Side-chain replacements in a nanobody designed against a mycobacterial protein

The target was the UbiC transcription regulator-associated domain-containing protein from Mycobacterium sp. ACS1612.

Target sequence: MRGGEVRRDTLVVPSGLHPDEVLALAERRAQSQVASDEVVSFVYLHGSRPADSVGAERIWRFSYRVTPRDDT

Starting nanobody, numbered sequentially along the chain: QVQLQESGGGLVQPGGSLRLSCAASGTGKLSIGMGWYRQAPGKERELVASIFGDTRTSYAESVEGRFTISRDNVKNTLYLQMNSLKPEDTAMYYCRDFLTESWGQGTQVTVSS

This is the structural model for those sequences.
Amino acid sequence: MRGGEVRRDTLVVPSGLHPDEVLALAERRAQSQVASDEVVSFVYLHGSRPADSVGAERIWRFSYRVTPRDDT
Amino acid sequence: QVQLQESGGGLVQPGGSLRLSCAASGTGKLSIGMGWYRQAPGKERELVASIFGDTRTSYAESVEGRFTISRDNVKNTLYLQMNSLKPEDTAMYYCRDFLTESWGQGTQVTVSS
Repeated sequence: MRGGEVRRDTLVVPSGLHPDEVLALAERRAQSQVASDEVVSFVYLHGSRPADSVGAERIWRFSYRVTPRDDT
Repeated sequence: QVQLQESGGGLVQPGGSLRLSCAASGTGKLSIGMGWYRQAPGKERELVASIFGDTRTSYAESVEGRFTISRDNVKNTLYLQMNSLKPEDTAMYYCRDFLTESWGQGTQVTVSS
């Protein structure tokens, strides 16, 4: 089966980051989580919510697809 | 596994300056998103400053204009320049890597006359 696995994770970041900056962090996080024989694709942000009552940080939810590297 | 190590804390008089450093040890590197936090006794840890990339910075209102976050990608080191220090800046200061969510061990800053 060549099918990919969808994984989900979160990032806690300062509230002032733009979504493109959060996506860049999410892409790097996903790359750091996979084995050398795996490929990350389709990194997607699902939204965010406040991480604390004062609103200094936000929790972002994201997902990505993991497939075997060079399936041949 | 990234281990972060802060240094540069100490005892300083009000109005003085200190520069804190945070370096990655072991096999890790600082990520594109880094921050400084502080925690005074009996208080919650608070975000003091953050940097994304080389130039996108943000500061807590209480330190804006007095503190400057920066990074040196060649030395793989994060800095916090603290000027015009006040007794309320007394705290344990921690660096954080937003990518790995790693924390350093902390460095104490004490501002006292």

All structures and binding effects described here were predicted by computation, and none was measured.

1. R56S+E101Y was predicted to bind more weakly than the starting design, the initial baseline. In the binder's CDR2, Ser56 hydrogen-bonded to target Glu21 but lacked the arginine's salt bridge to it and bond to the target Gly16 backbone. In CDR3, Tyr101 traded a salt bridge with target Arg29 for packing and additional backbone hydrogen bonds around target Leu11 and Val12. The new contacts apparently did not make up for the lost charge pairs.

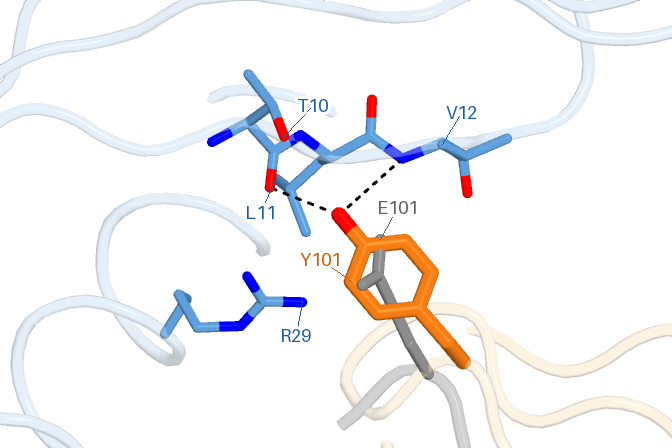
E101Y beside target Thr10, Leu11, Val12 and Arg29, with the old side chain gray, the new one orange and target residues blue. In every panel, a dashed line is a polar contact in that particular model; a bond that most other predictions lack is treated as absent in the text.

2. I32W+L99W gave a large predicted loss. Binder Ile32, in CDR1, had rested against target Arg28, and Leu99, in CDR3, against target Leu25, Arg28 and Arg29. The candidate could not be placed reliably, possibly because this helical surface had too little room for the tryptophans.

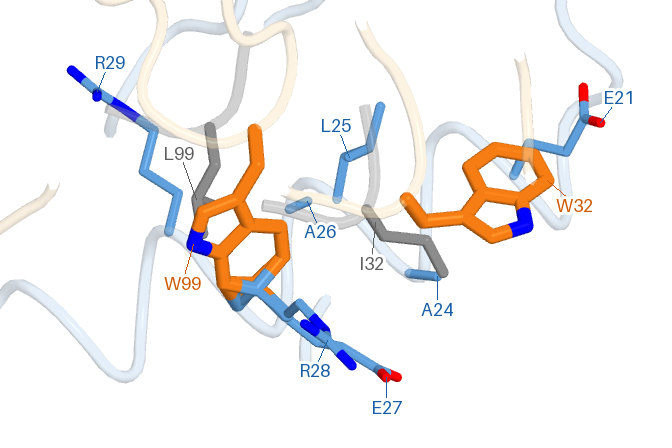
I32W and L99W near target Leu25, Arg28 and Arg29.

3. F52Y+F98V left predicted binding essentially unchanged and was not kept. Binder Tyr52 retained the phenylalanine's packing on target Glu21 and Leu25 but not Leu17, while Val98 touched target Val13 as well as Pro14. The binder framework also gained contacts, from Glu44 to target Ser53 and Val54 and from Leu47 to target Ala56. Gains and losses may have cancelled.

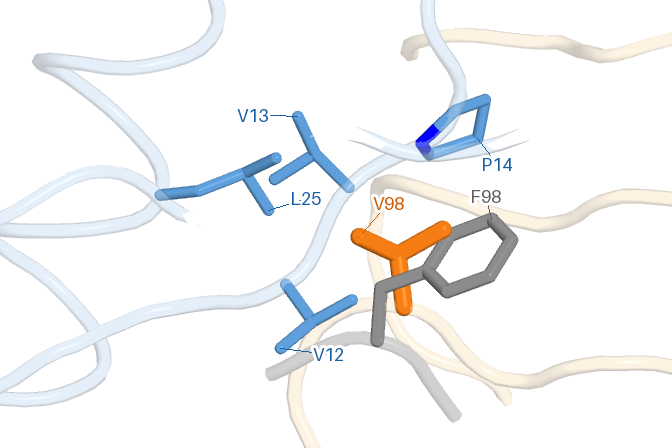
F98V with target Val12, Val13, Pro14 and Leu25.

4. F52G+L99F was far less likely to bind, by the model, and yielded no dependable complex. Glycine removed the binder ring that had covered target Leu17, Glu21 and Leu25, while phenylalanine enlarged the side chain facing target Arg28 and Arg29. Either a cavity or crowding could have been responsible.

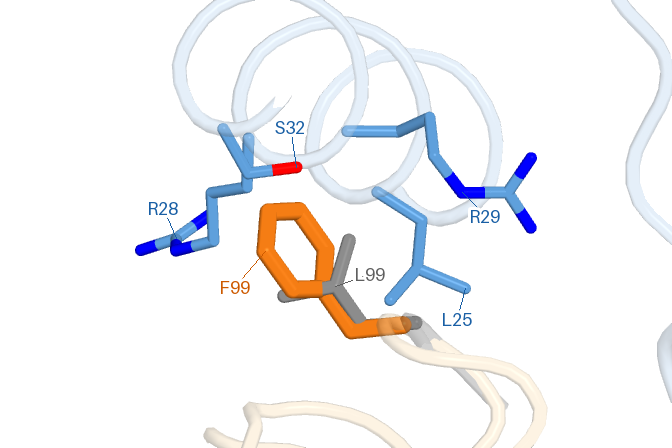
L99F laid onto the baseline pose, near target Leu25, Arg28, Arg29 and Ser32.

5. For S50M+F52L, predicted binding was much weaker. Binder Ser50 had only grazed target Pro14. Met50 reached target Leu17, which Leu52 no longer contacted, and binder Arg56 lost its hydrogen bond to the target Gly16 backbone. Two aliphatic side chains seemed a poor substitute for a small residue beside a flat ring.

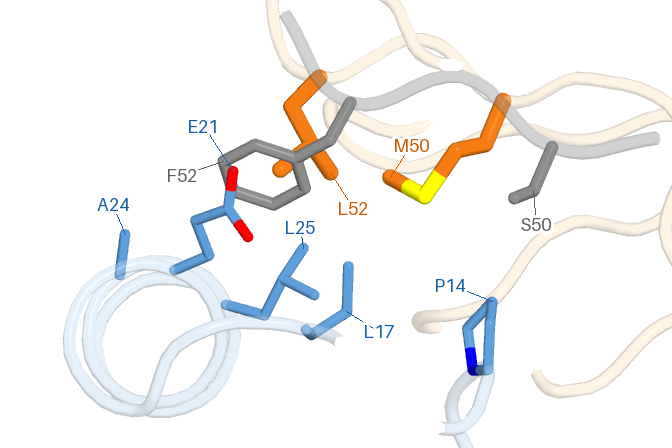
S50M and F52L with target Pro14, Leu17, Glu21 and Leu25.

6. I32V+R56N produced a predicted loss. The shorter binder Val32 no longer lay against target Arg28, and Asn56 offered target Glu21 a hydrogen bond without a complementary charge. Binder Phe52 also left target Glu21 and Leu25 for Pro14, and binder Glu101 lost its bond to the target Val12 backbone, suggesting a disturbance beyond the replaced positions.

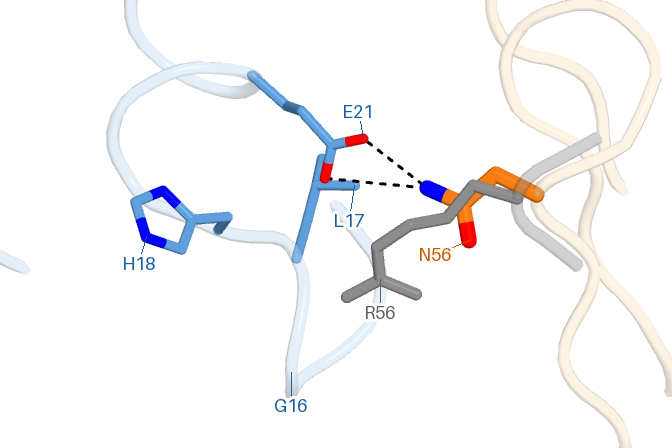
R56N with target Gly16, Leu17, His18 and Glu21.

7. F52R+R56N made the nanobody much less likely to bind, by the model. No reliable arrangement emerged, so new contacts could not be assessed. Binder Arg52 would have brought a charge close to target Leu17 and Leu25, where the cost of shedding water may have outweighed any attraction to target Glu21.

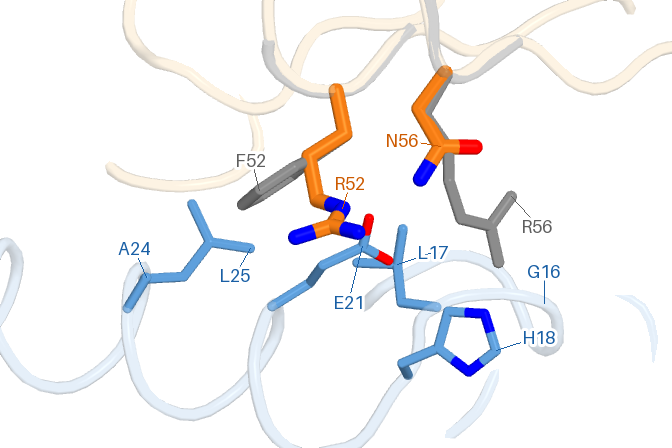
F52R and R56N laid onto the baseline pose, near target Gly16, Leu17, Glu21 and Leu25.

8. F52Y+F98L was predicted to bind more weakly. The contacts did not explain this, since binder Tyr52 still met target Leu17, Glu21 and Leu25, and Leu98 still met target Pro14. Candidate 3 differed only at position 98, so alongside Tyr52 the model preferred valine there to leucine.

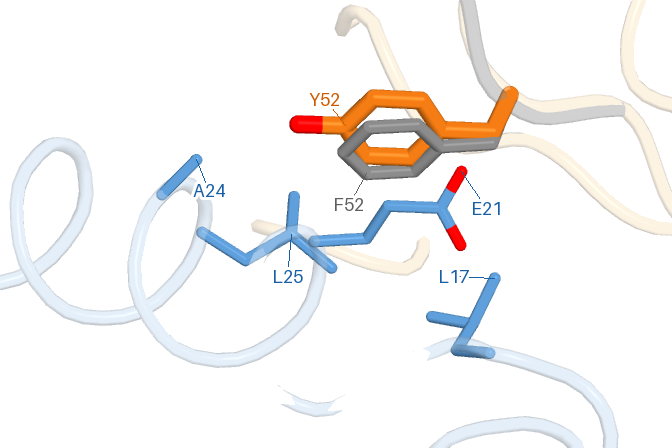
F52Y with target Leu17, Glu21, Ala24 and Leu25.

9. With F52R+E101D, the predicted loss was large and the binder's placement uncertain. Arginine again displaced the nonpolar ring at position 52. Aspartate preserved the charge of binder Glu101 but shortened its reach, which may have hindered bonding to target Arg29 and the target Val12 backbone.

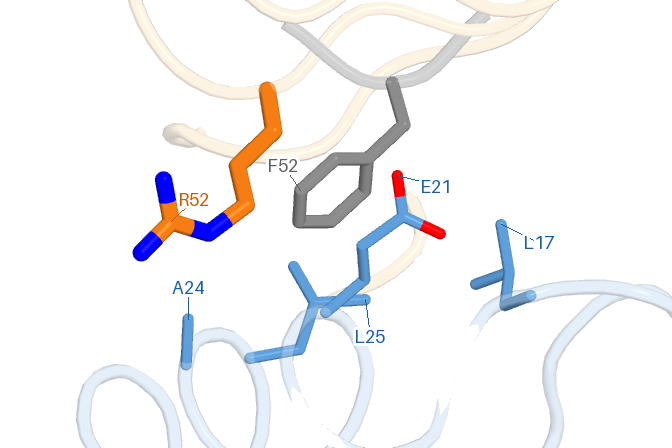
F52R with target Leu17, Glu21, Ala24 and Leu25.

10. R56S+F98Y was predicted to bind more tightly, and both replacements entered the baseline. Binder Tyr98 packed against target Val13 in addition to Pro14, while Ser56 hydrogen-bonded to target Glu21. The gain came despite losing the salt bridge to that glutamate and the bonds to the backbone of target Gly16 and Val12. Since R56S had also appeared in the loss of candidate 1, the tyrosine's broader contact with the target strand was a plausible cause, although neither replacement was tested alone.

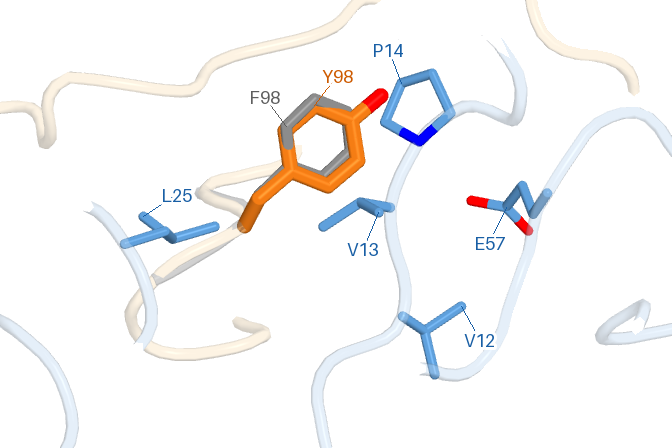
F98Y with target Val12, Val13, Pro14, Leu25 and Glu57.

11. I32Y+Y98R was far less likely to bind than the new baseline, by the model, and had no well-defined binding mode. Binder Ile32 had fitted against target Leu25 and Arg28, where tyrosine may have been too bulky. Binder Arg98 put a flexible, charged chain in place of the ring on nonpolar target Val13 and Pro14.

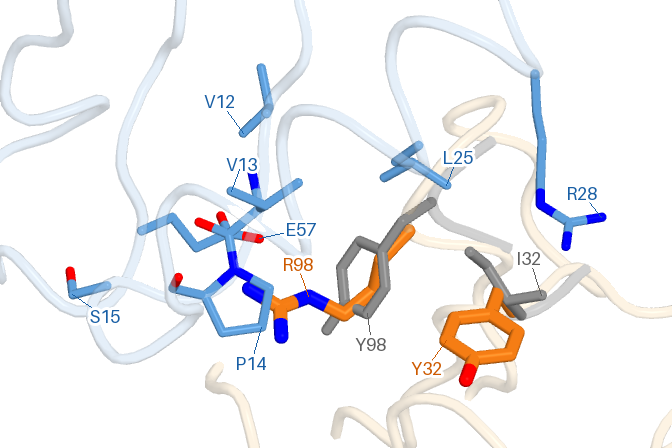
I32Y and Y98R laid onto the baseline pose, near target Val13, Pro14, Leu25 and Arg28.

12. F52L+Y98H brought a large predicted loss, with no trustworthy pose. In the baseline, binder Phe52 lay against target Leu17 and Glu21, and Tyr98 against target Val13 and Pro14. Leucine and the more polar histidine probably offered too little hydrophobic surface to these patches.

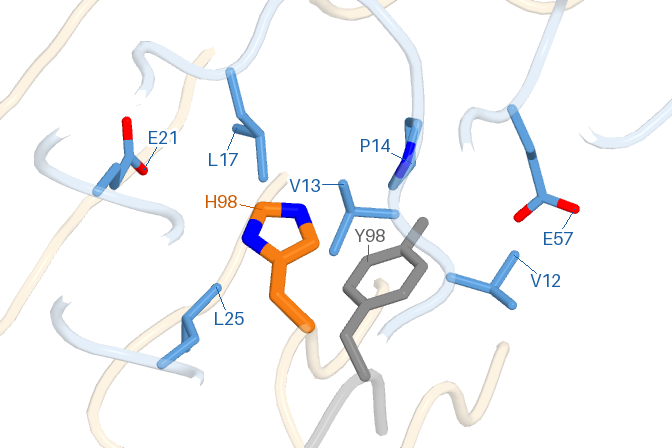
Y98H with target Val13, Pro14, Leu17, Glu21 and Leu25.

13. F52V+Y98F was predicted to bind much more weakly. Binder Val52 still touched target Leu17 and Glu21, but Phe98 held target Pro14 without Val13. A new salt bridge from binder Arg96 to target Glu57 did not compensate. The smaller side chain at 52, the missing hydroxyl at 98, or both could have mattered.

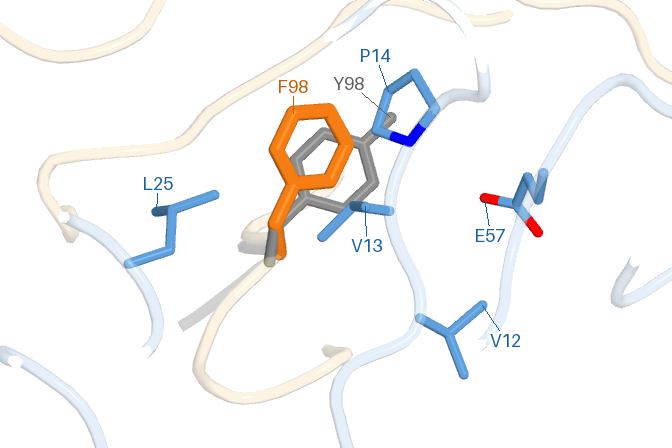
Y98F with target Val12, Val13, Pro14, Leu25 and Glu57.

14. F52M+Y98G left binding far less likely, by the model, which settled on no convincing complex. Both binder rings were removed. Flexible methionine may have fitted target Leu17 and Glu21 less well, and glycine had no side chain to cover target Val13 and Pro14.

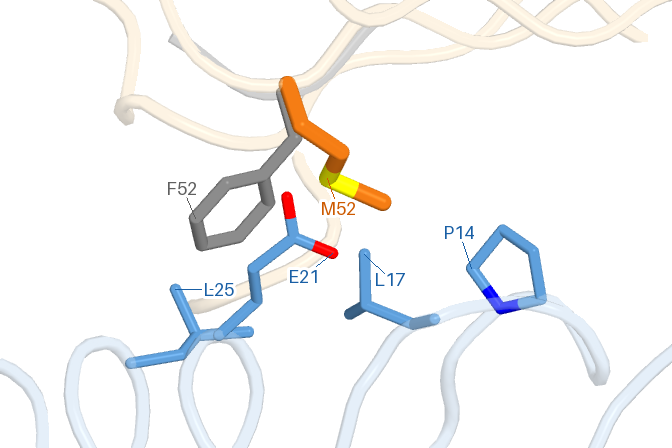
F52M laid onto the baseline pose, near target Pro14, Leu17, Glu21 and Leu25.

15. F52W+Y98W resulted in a large predicted loss. Binder Trp52 added packing on target Ala24 and Leu25, and Trp98 reached target Leu17 and Leu25 while leaving Val13. The hydrogen bond from binder Ser56 to target Glu21 disappeared. Touching more of the target was therefore not enough, perhaps because the larger rings disturbed the fit around them.

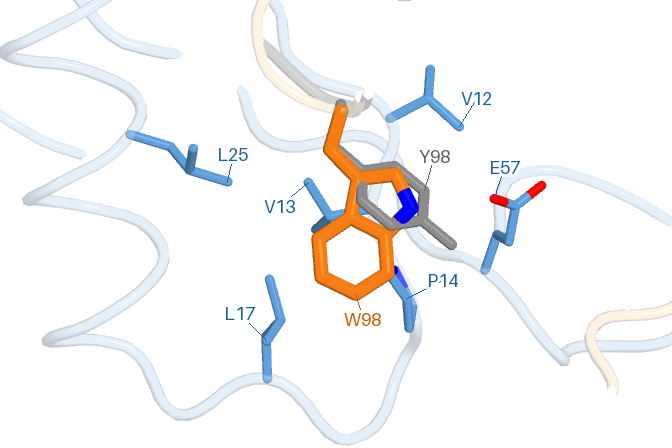
Y98W with target Val13, Pro14, Leu17 and Leu25.

16. L99G+E101W weakened predicted binding sharply. Binder Gly99 only brushed the target helix, losing the leucine's packing and backbone hydrogen bond to target Arg29. Trp101 lay against target Val12 and Arg29 but could form no salt bridge. Binder Ile32 and Ser56 also released target Arg28 and Glu21, respectively. New contacts, including a backbone hydrogen bond from binder Lys29 to target Arg28, apparently could not offset these losses.

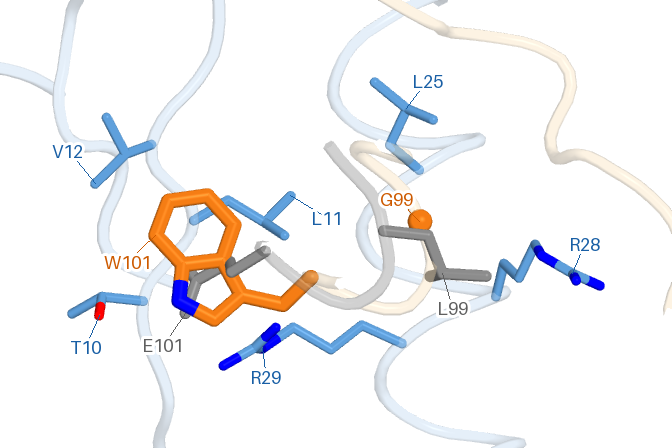
L99G and E101W with target Val12, Leu25, Arg28 and Arg29.

17. S50T+L99F was much less likely to bind, by the model, and could not be positioned with confidence. Threonine added a methyl group to the binder near target Pro14. Phenylalanine at binder position 99 had also accompanied a large loss in candidate 4, suggesting, without isolating the effect, that a ring fitted poorly against target Leu25, Arg28 and Arg29.

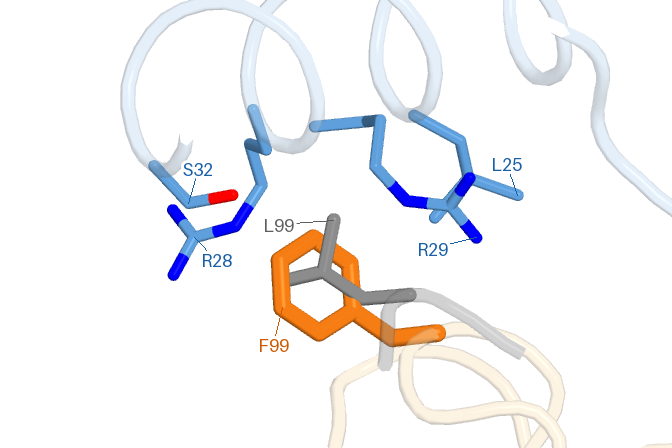
L99F with target Leu25, Arg28, Arg29 and Ser32.

18. S56P+L99Y led to a predicted loss, and the binder shifted on the target. Pro56 lacked the serine's hydrogen bond to target Glu21, while Tyr99 kept target Leu25 and Arg28 but lost Arg29. Binder Leu47 and Ser50 gained packing, whereas Ile32 parted from target Arg28 and binder Tyr98 from target Val13. The shift may have accommodated the larger side chain at the expense of these contacts.

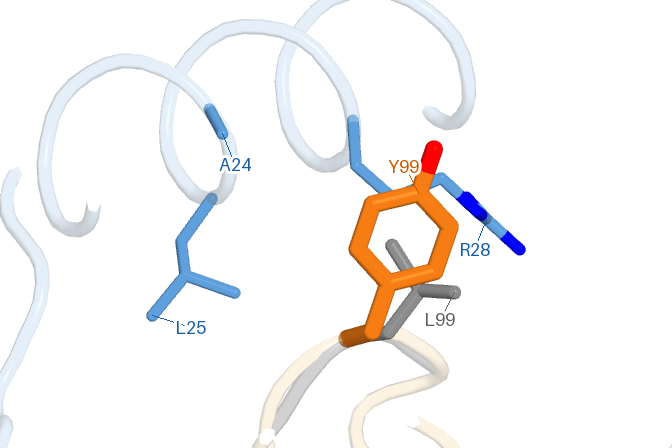
L99Y near target Ala24, Leu25 and Arg28, with the baseline binder laid onto the new pose.

19. L99V+E101P gave a predicted gain, and both replacements were kept. Binder Val99 gave up target Leu25 but still packed on target Arg28 and Arg29, retaining its backbone hydrogen bond to the latter. Binder Pro101 rested against that arginine without a salt bridge. The backbone of binder Tyr98 now also bonded to target Arg29, and binder Ser50 settled against target Pro14. Valine and proline both restrict backbone motion and may together have shaped CDR3 around the arginine.

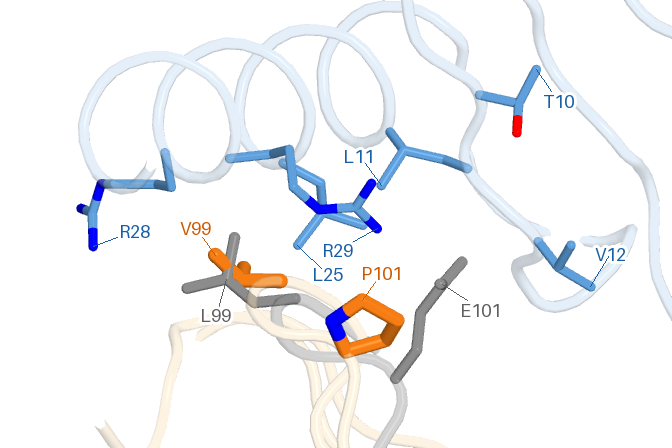
L99V and E101P with target Val12, Leu25, Arg28 and Arg29.

Candidate 19 was the best design overall. It carried R56S+F98Y+L99V+E101P and, by the model, was far more likely to bind than the starting nanobody, with a confidently predicted interface.

Final sequence: QVQLQESGGGLVQPGGSLRLSCAASGTGKLSIGMGWYRQAPGKERELVASIFGDTSTSYAESVEGRFTISRDNVKNTLYLQMNSLKPEDTAMYYCRDYVTPSWGQGTQVTVSS

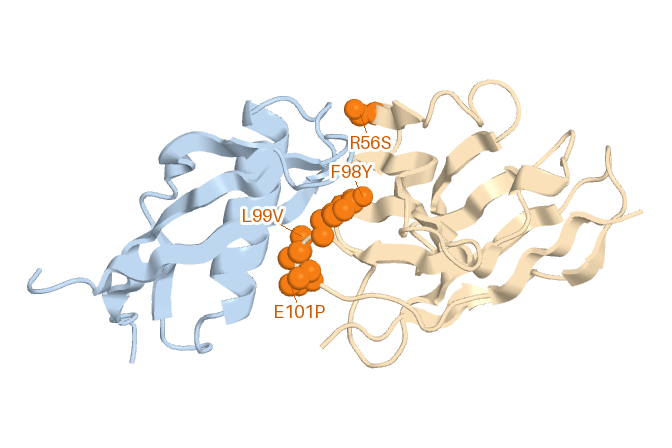
The final complex, with the target pale blue, the binder pale orange and side chains that differ from the start as orange spheres.

The predictions favored a binder spanning the target's helix and strand with two medium-sized aromatic rings: Phe52 against target Glu21, Ala24 and Leu25, and binder Tyr98 against target Val13 and Pro14. Around target Arg29, they favored compact, nonpolar binder residues, Val99 and Pro101, with backbone hydrogen bonds from positions 98 and 99. A small hydrogen-bonding serine at binder position 56 sufficed for target Glu21, so neither original salt bridge was required. Unchanged binder residues completed the interface: Ile32 on target Arg28, Ser50 on target Pro14 and, in the framework, Tyr37 on target Glu57 and Leu47 on target Pro14 and Ala56.

The predictions disfavored non-aromatic residues or tryptophan at binder position 52, aromatic residues at 32 and 99, glycine at 98 or 99, and arginine, histidine or tryptophan at 98. Because replacements came in pairs, these preferences remained inferences, best supported at positions 52 and 99, where predicted losses recurred with different partners.